Designing a minibinder against a bacterial DUF4258 domain-containing protein

The surface our binder covers runs from the target's N-terminal segment along a short helix with exposed hydrophobic side chains, and extends to nearby loops and strands. The binder, 92 residues long, lays two helices against it. Every structure and outcome here is computed, and nothing has been measured in the laboratory.

Target sequence: MNFIFRSHAIKRMFERSVGPEDMRHVPTTGKTIREYPDDTSYPSRLILGWVADKPLHVVVAVDAGTEASIIITVYEPDPTIWEADFKRKEP

Starting binder: GEEPSPQPVEFLKFMKENVKKTIAYVKKNAKDFPKNSSLRDVLEDMEDQFELVKKLKKKYPKSKYLKEILDKIEEIAKKLIKKLIKAIKKMQ

In silico complex, binder last:
Amino acid sequence: MNFIFRSHAIKRMFERSVGPEDMRHVPTTGKTIREYPDDTSYPSRLILGWVADKPLHVVVAVDAGTEASIIITVYEPDPTIWEADFKRKEP
Amino acid sequence: GEEPSPQPVEFLKFMKENVKKTIAYVKKNAKDFPKNSSLRDVLEDMEDQFELVKKLKKKYPKSKYLKEILDKIEEIAKKLIKKLIKAIKKMQ
Repeated sequence: MNFIFRSHAIKRMFERSVGPEDMRHVPTTGKTIREYPDDTSYPSRLILGWVADKPLHVVVAVDAGTEASIIITVYEPDPTIWEADFKRKEP
Repeated sequence: GEEPSPQPVEFLKFMKENVKKTIAYVKKNAKDFPKNSSLRDVLEDMEDQFELVKKLKKKYPKSKYLKEILDKIEEIAKKLIKKLIKAIKKMQ
């Protein structure tokens, strides 16, 4: 799976010490937990994955015309916002 | 504790690979330009990656090895930006 990374995602990888090996692995083995079909000119989705015991949220846009996967950003989900499974937001 | 992180070399190699993949994406999709501005967004993002390289050069000023990698990334990014601007002008 070939991924193209936006600069914001690269900055977050550096700031959070998320390595290239992790980012080649997490988006392909993670689970899509939300989809945003109206977000931009092409749809995006939120993937939940893990590096050891650390949860990661990865936002991926797919350009349907080229089938490219574009990594928009990555972050550790805030446990005060997300439920313990990191799939649903707390009320 | 390690003052220089062993990750910077691998991270910079990753950035170089990402620039090359971005160039390939732009070349493959150039016919769809300028509608929907995806190529414009990619161009703007490459300028942000160029600024990130400048910040990293300030962070690691004494490493000749990292400087050589960063200089190469900067050279590739400048050439990509010039090609995209030229291609945009020809499509107008």

Each candidate is compared with the baseline, the best design so far.

Binder Phe11 rests against target Ile10, Met13 and Phe14, while binder Asn18 hydrogen-bonds to the backbone of target Phe5. Which is predicted to bind more tightly, the baseline or a candidate with Phe11→Tyr and Asn18→Leu? The baseline, by far. The candidate cannot be placed reliably. Tyrosine may bring a hydroxyl into a greasy patch, and leucine cannot make the side-chain hydrogen bond; either could be responsible.

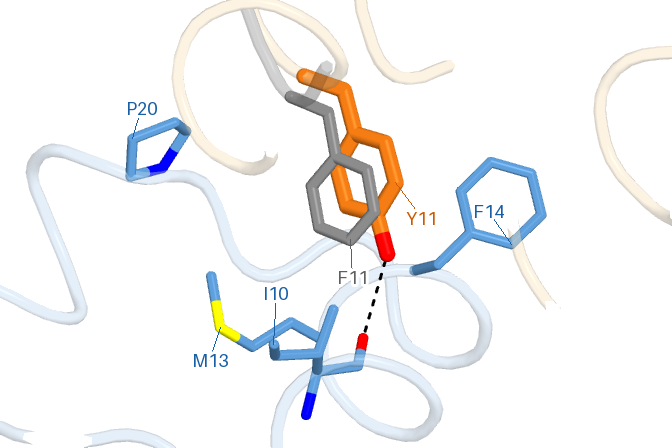
Phe11→Tyr beside target Ile10, Met13, Phe14 and Pro20, with the old side chain gray, the new one orange and target residues blue. The close-ups each come from a single predicted structure, whose polar contacts are dashed; the discussion ignores those that don't recur across predictions.

Binder Phe14 lies against target Phe5, Met13 and Pro20. Is predicted binding lost with Phe14→Asn and Phe11→Trp? Yes, it declines sharply, and no dependable binding mode emerges. Asparagine likely gives up hydrophobic contact, while tryptophan may be too large.

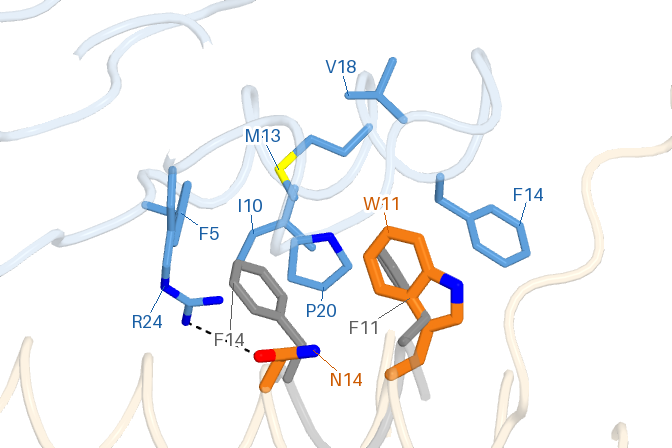
Phe11→Trp and Phe14→Asn near target Phe5, Ile10, Met13, Phe14 and Pro20.

Suppose we could order Phe14→Tyr at that same binder position, with Glu10→Lys where the binder grazes target Pro20. Should we expect better or worse binding? Much worse, with an uncertain placement. Both replacements of binder Phe14 add polarity, which this patch may dislike, though neither is tested alone.

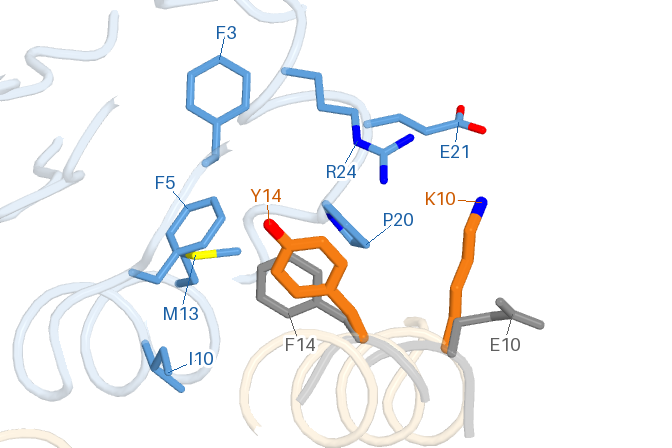
Phe14→Tyr and Glu10→Lys near target Phe5, Met13, Pro20 and Arg24.

Binder Asp45 hydrogen-bonds to the side chain and backbone of target Ser7, and binder Ser38 brushes target Tyr42. Does Asp45→Glu with Ser38→Trp outdo the baseline? No, the baseline is predicted to bind more tightly. The candidate's position is unresolved. Glutamate may overshoot the hydrogen bonds, or tryptophan may crowd the interface.

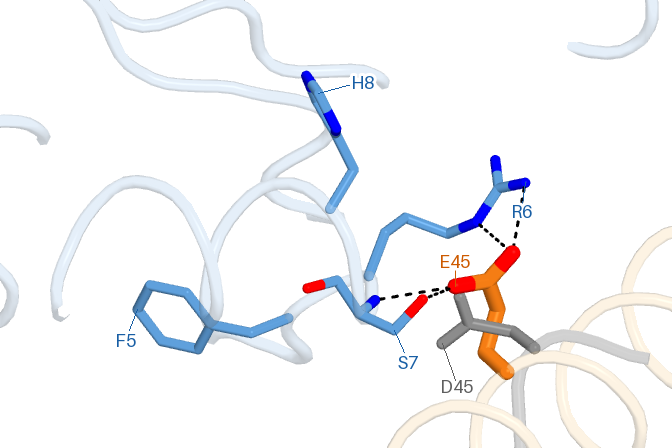
Asp45→Glu near target Arg6, Ser7 and His8.

Binder Leu52 touches target Ile10 and Lys11. Does Leu52→Ala, with Glu10→Asp beside target Pro20, cost binding? Yes, predicted binding declines, and the placement is unreliable. Alanine probably leaves a gap where leucine provides hydrophobic cover, although the aspartate may contribute.

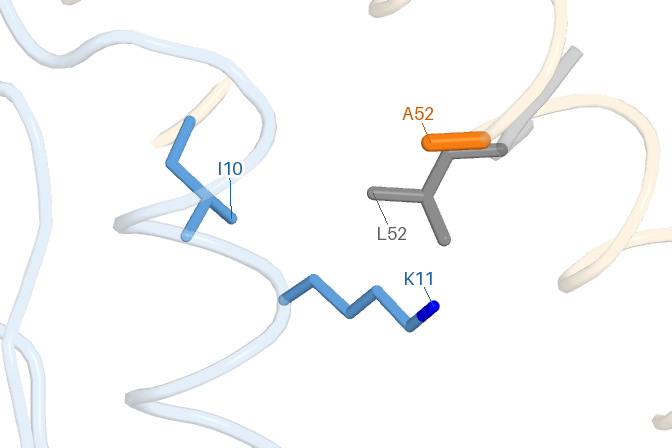
Leu52→Ala beside target Ile10 and Lys11.

Binder Leu56 meets target Phe14, whereas binder Glu3 has no steady partner. Would Leu56→Tyr with Glu3→Phe bind better or worse? Better, in the prediction, and this becomes the baseline. Tyr56 keeps the contact, plausibly giving the target's ring a broader aromatic partner. The new Phe3 makes no lasting contact here, but the two effects cannot be separated.

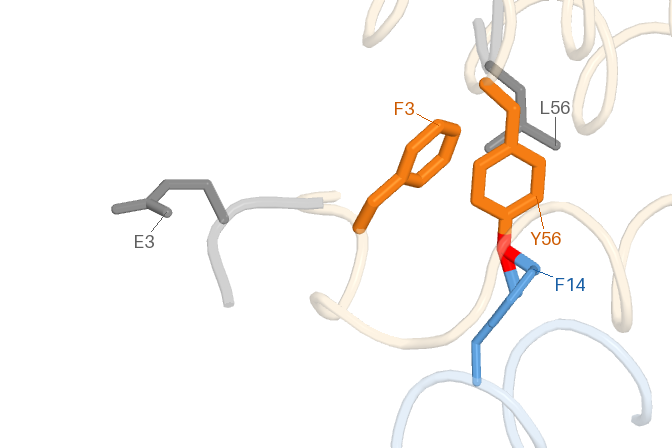
Glu3→Phe and Leu56→Tyr, with target Phe14 and the old binder overlaid on the new pose.

Binder Gln49 touches target Ser7 and hydrogen-bonds to the backbone of target Phe5; binder Asp48 skims target Ser7. Which is expected to hold more tightly, the baseline or Gln49→His with Asp48→Asn? The candidate, so both mutations stay. His49 gives up that bond but lies against target Ser7 and Ile10, while Asn48 remains marginal. Binder Tyr25 also gains a hydrogen bond to target Tyr42, so the benefit may be partly indirect.

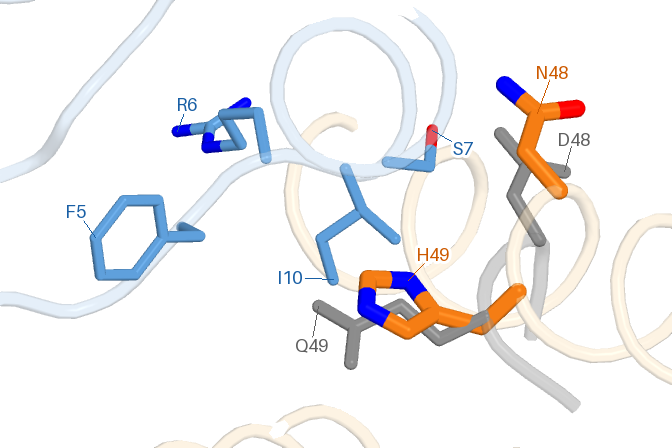
Gln49→His and Asp48→Asn near target Phe5, Arg6, Ser7 and Ile10.

Binder Ser38 hardly reaches target Tyr42, binder Tyr60 touches target Phe14, and binder Glu2 is free. Is binding lost with Ser38→Ile, Tyr60→Phe and Glu2→Asn? No, it is predicted to stay about the same, and the baseline stands. Ile38 reaches target Tyr42, Asp63 and Ile70, and Phe60 keeps its partner. Binder Tyr25 loses its bond to target Tyr42, perhaps offsetting the added contact.

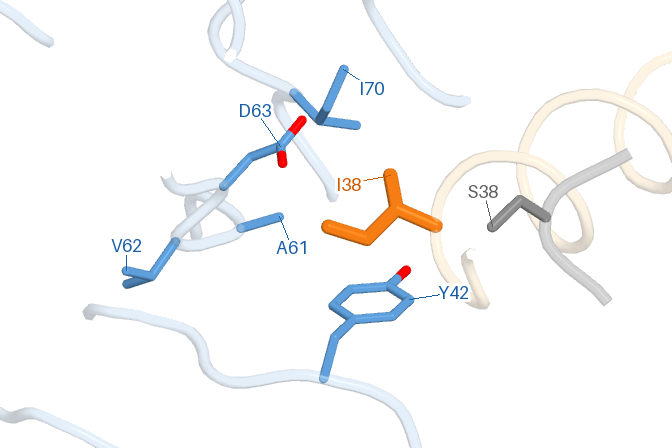
Ser38→Ile near target Tyr42, Asp63 and Ile70, with the old binder overlaid on the new pose.

Binder Tyr25 covers target Ile4, Thr66 and Ala68 and hydrogen-bonds to target Tyr42 and Asp63; binder Asn29 touches target Thr66. Is Tyr25→Arg with Asn29→Leu and Tyr60→Phe, beside target Phe14, worth ordering? Predicted binding is far worse, with no settled placement. Phe60 has just appeared without evident harm, so suspicion falls on the others, especially flexible arginine replacing a well-seated ring.

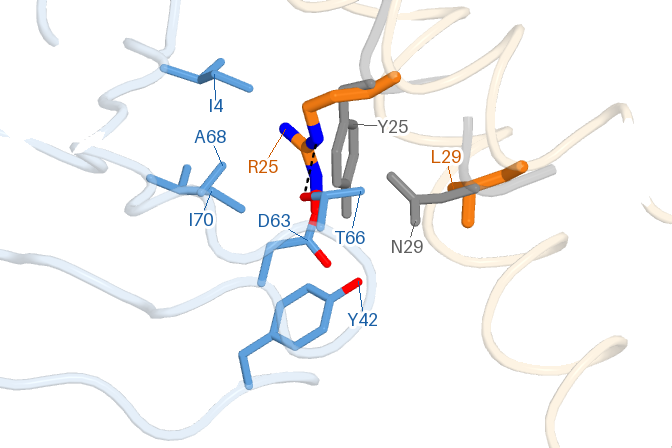
Tyr25→Arg and Asn29→Leu near target Ile4, Tyr42, Asp63 and Thr66.

Binder Asp41 hydrogen-bonds to target Ser41, while binder Pro6 and Tyr60 touch target Ser17 and Phe14 respectively. How does Asp41→Phe with Pro6→His and Tyr60→Lys compare with the baseline? The baseline is predicted to be far tighter. Phe41 meets target Arg6, Tyr42 and Ile70, but the binder shifts, His6 makes only glancing contact and Lys60 disengages. The new contacts apparently cannot repay those lost.

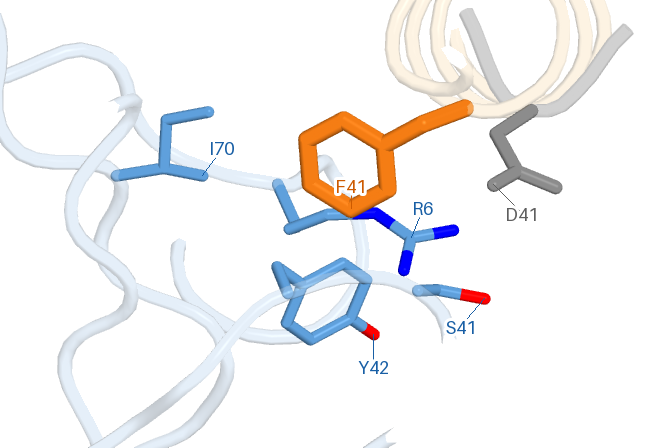
Asp41→Phe near target Arg6, Ser41, Tyr42 and Ile70.

Binder Thr22 and Ser38 only graze target Ile4 and Tyr42 respectively, and binder Asn36 has no partner. Do we lose binding with Thr22→Ile, Asn36→Ile and Ser38→Ile? No, we gain it in the prediction, and all three join the baseline. Ile22 and Ile38 settle against those same partners, Ile36 stays free, and binder Lys21 gains a hydrogen bond to the backbone of target Phe3. Filling loose spots with hydrophobic bulk probably helps, though Ile38 brought no net gain in its earlier combination.

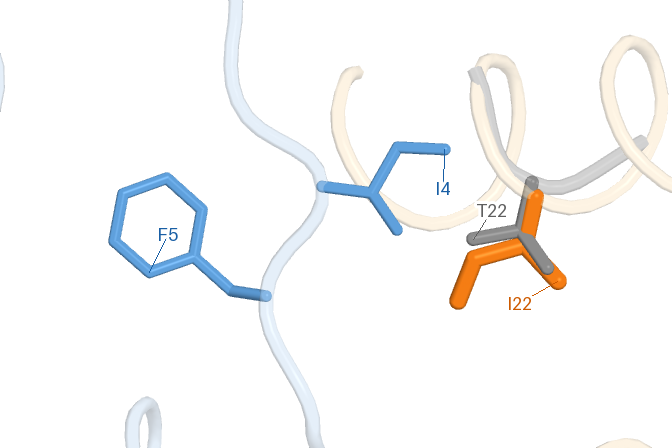
Thr22→Ile beside target Ile4 and Phe5.

Binder Asp45 now pairs its bonds to target Ser7 with a salt bridge to target Arg6, and binder Tyr56 rests on target Phe14. Would Asp45→Leu with Tyr56→Leu be better or worse? Predicted binding drops steeply, and the placement becomes doubtful. The starting binder docks with Leu56, so the likelier cause is position 45, where leucine can supply neither charge nor side-chain hydrogen bonds.

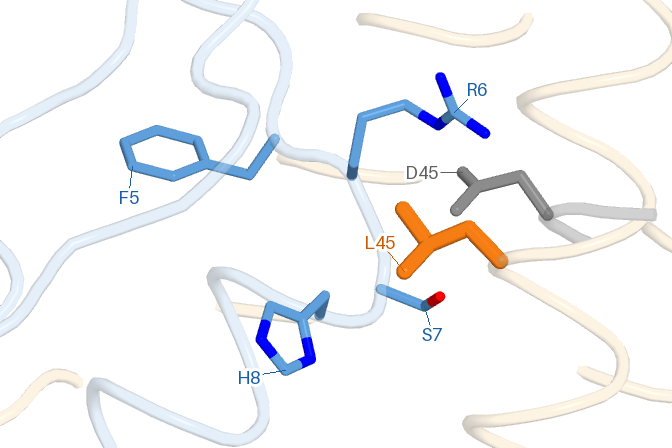
Asp45→Leu near target Arg6 and Ser7, with the candidate overlaid on the baseline pose.

Binder Met15 touches target Ile10, binder Tyr25 bonds to target Tyr42 and Asp63, and binder Gly1 is free. Which should bind more tightly, the baseline or Met15→Tyr with Tyr25→Trp and Gly1→Asn? The baseline, by prediction. Tyr15 still touches target Ile10, but Trp25 trades both hydrogen bonds for one to target Thr66, and binder Lys21 loses its backbone bond. The larger rings may fit less well.

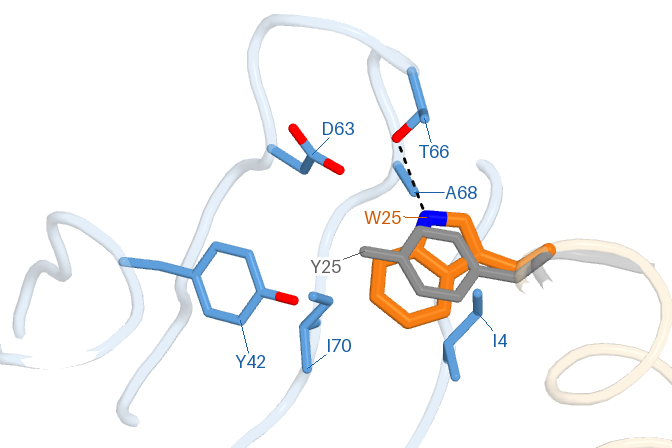
Tyr25→Trp near target Ile4, Tyr42, Asp63 and Thr66.

Is binding lost if Met15→Tyr, beside target Ile10, comes only with Glu2→Asn at the binder's free tip? Yes, predicted binding falls a long way. Tyr15 keeps its contact, while binder Leu52 loses touch with target Ile10. Since Asn2 seemed harmless earlier, the rigid tyrosine is the likelier cause, though the contacts hardly explain so large a drop.

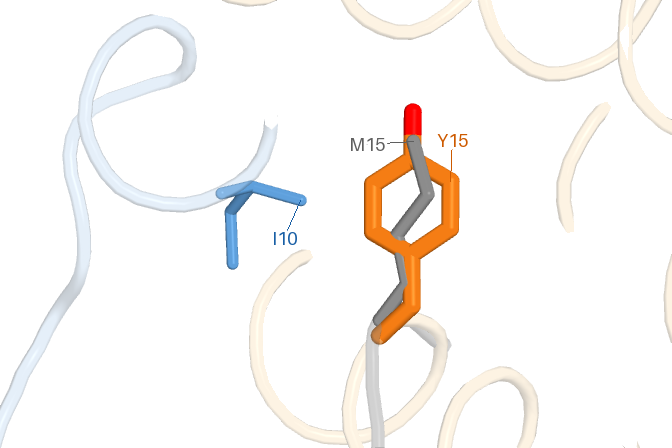
Met15→Tyr beside target Ile10.

What about ordering just Met15→Tyr and Tyr25→Trp, changing the binder's partners for target Ile10 and Asp63? Expected binding is far worse. Tyr15 keeps its contact, Trp25 again bonds to target Thr66 instead, and binder Lys21 and Lys28 lose contacts. Nothing at the interface clearly explains why the drop is milder with Gly1→Asn included.

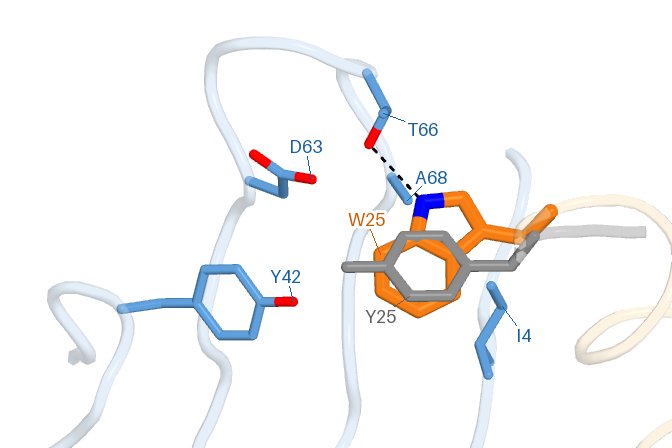
Tyr25→Trp near target Tyr42, Asp63, Thr66 and Ala68.

Binder Ile38 leans on target Tyr42, and binder Asp41 bonds to target Ser41. Does the prediction prefer the baseline or Ile38→Val with Asp41→Pro? The baseline, by a wide margin. Both new residues touch target Tyr42, and Val38 also reaches target Ala61 and Ile70, but the binder moves and its Tyr25 loses its hydrogen bonds. Proline may distort the helix as well as removing a polar contact.

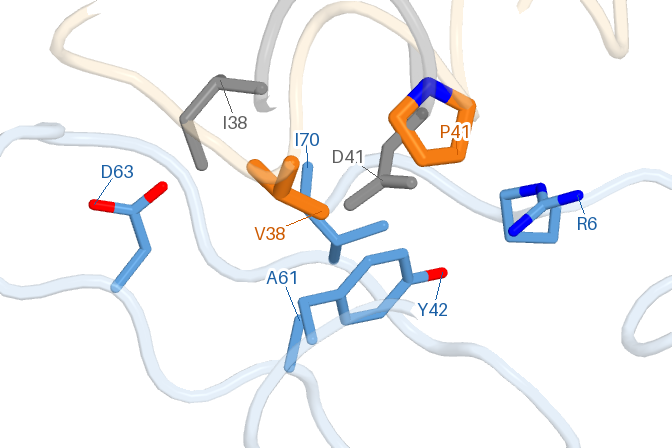
Ile38→Val and Asp41→Pro near target Arg6, Tyr42 and Ile70, with the old binder overlaid on the new pose.

Binder Lys28 lies along target Thr66. Is binding lost with Lys28→Phe plus Asp41→Ala, at the bond to target Ser41? Yes, it is predicted to decline. Neither replacement holds a steady contact, suggesting that this polar rim has little to offer hydrophobic side chains.

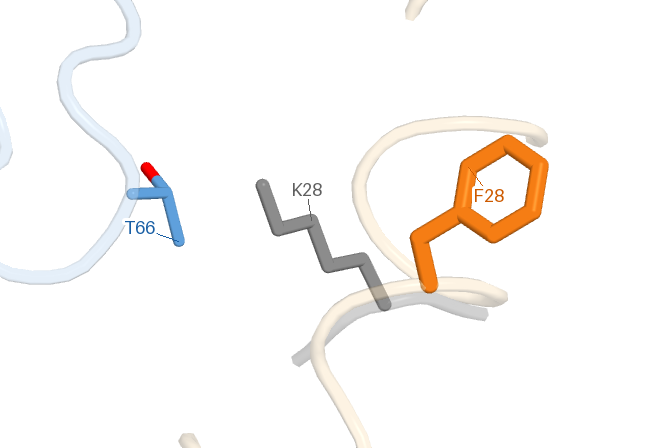
Lys28→Phe beside target Thr66.

The best design therefore carries Glu3→Phe, Thr22→Ile, Asn36→Ile, Ser38→Ile, Asp48→Asn, Gln49→His and Leu56→Tyr. It is predicted to bind far better than the starting binder, with a confidently modelled interface.

Final binder: GEFPSPQPVEFLKFMKENVKKIIAYVKKNAKDFPKISILRDVLEDMENHFELVKKYKKKYPKSKYLKEILDKIEEIAKKLIKKLIKAIKKMQ

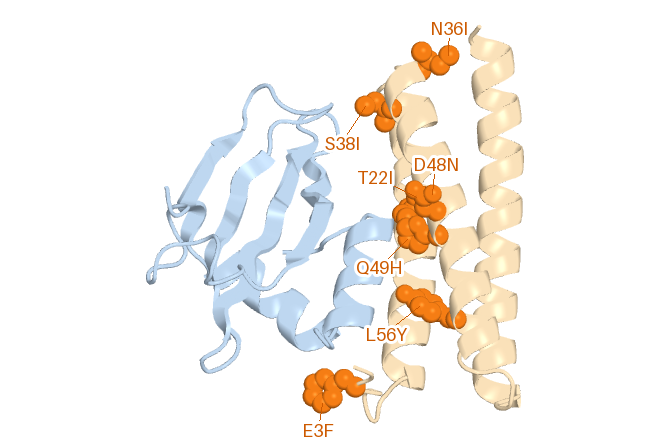
The whole final complex, with the target pale blue, the binder pale orange and side chains that differ from the start as orange spheres.

So what does this target want? Remembering that no mutation is tested alone, the predictions favor hydrophobic cover for its helix and adjoining Phe5: binder Phe11 and Phe14, flexible Met15, Leu52 and an aromatic Tyr56. They also favor binder isoleucines at 22 and 38, against target Ile4 and Tyr42, and His49 beside target Ser7.

Around these, they favor well-placed polar groups: binder Asn18 and Lys21 at the target's N-terminal backbone, Tyr25 bonding to target Tyr42 and Asp63, Asp41 at target Ser41, and Asp45 at target Arg6 and Ser7. They argue against making binder positions 11 or 14 more polar, putting tyrosine at 15, shrinking 52, or replacing Tyr25 or either aspartate.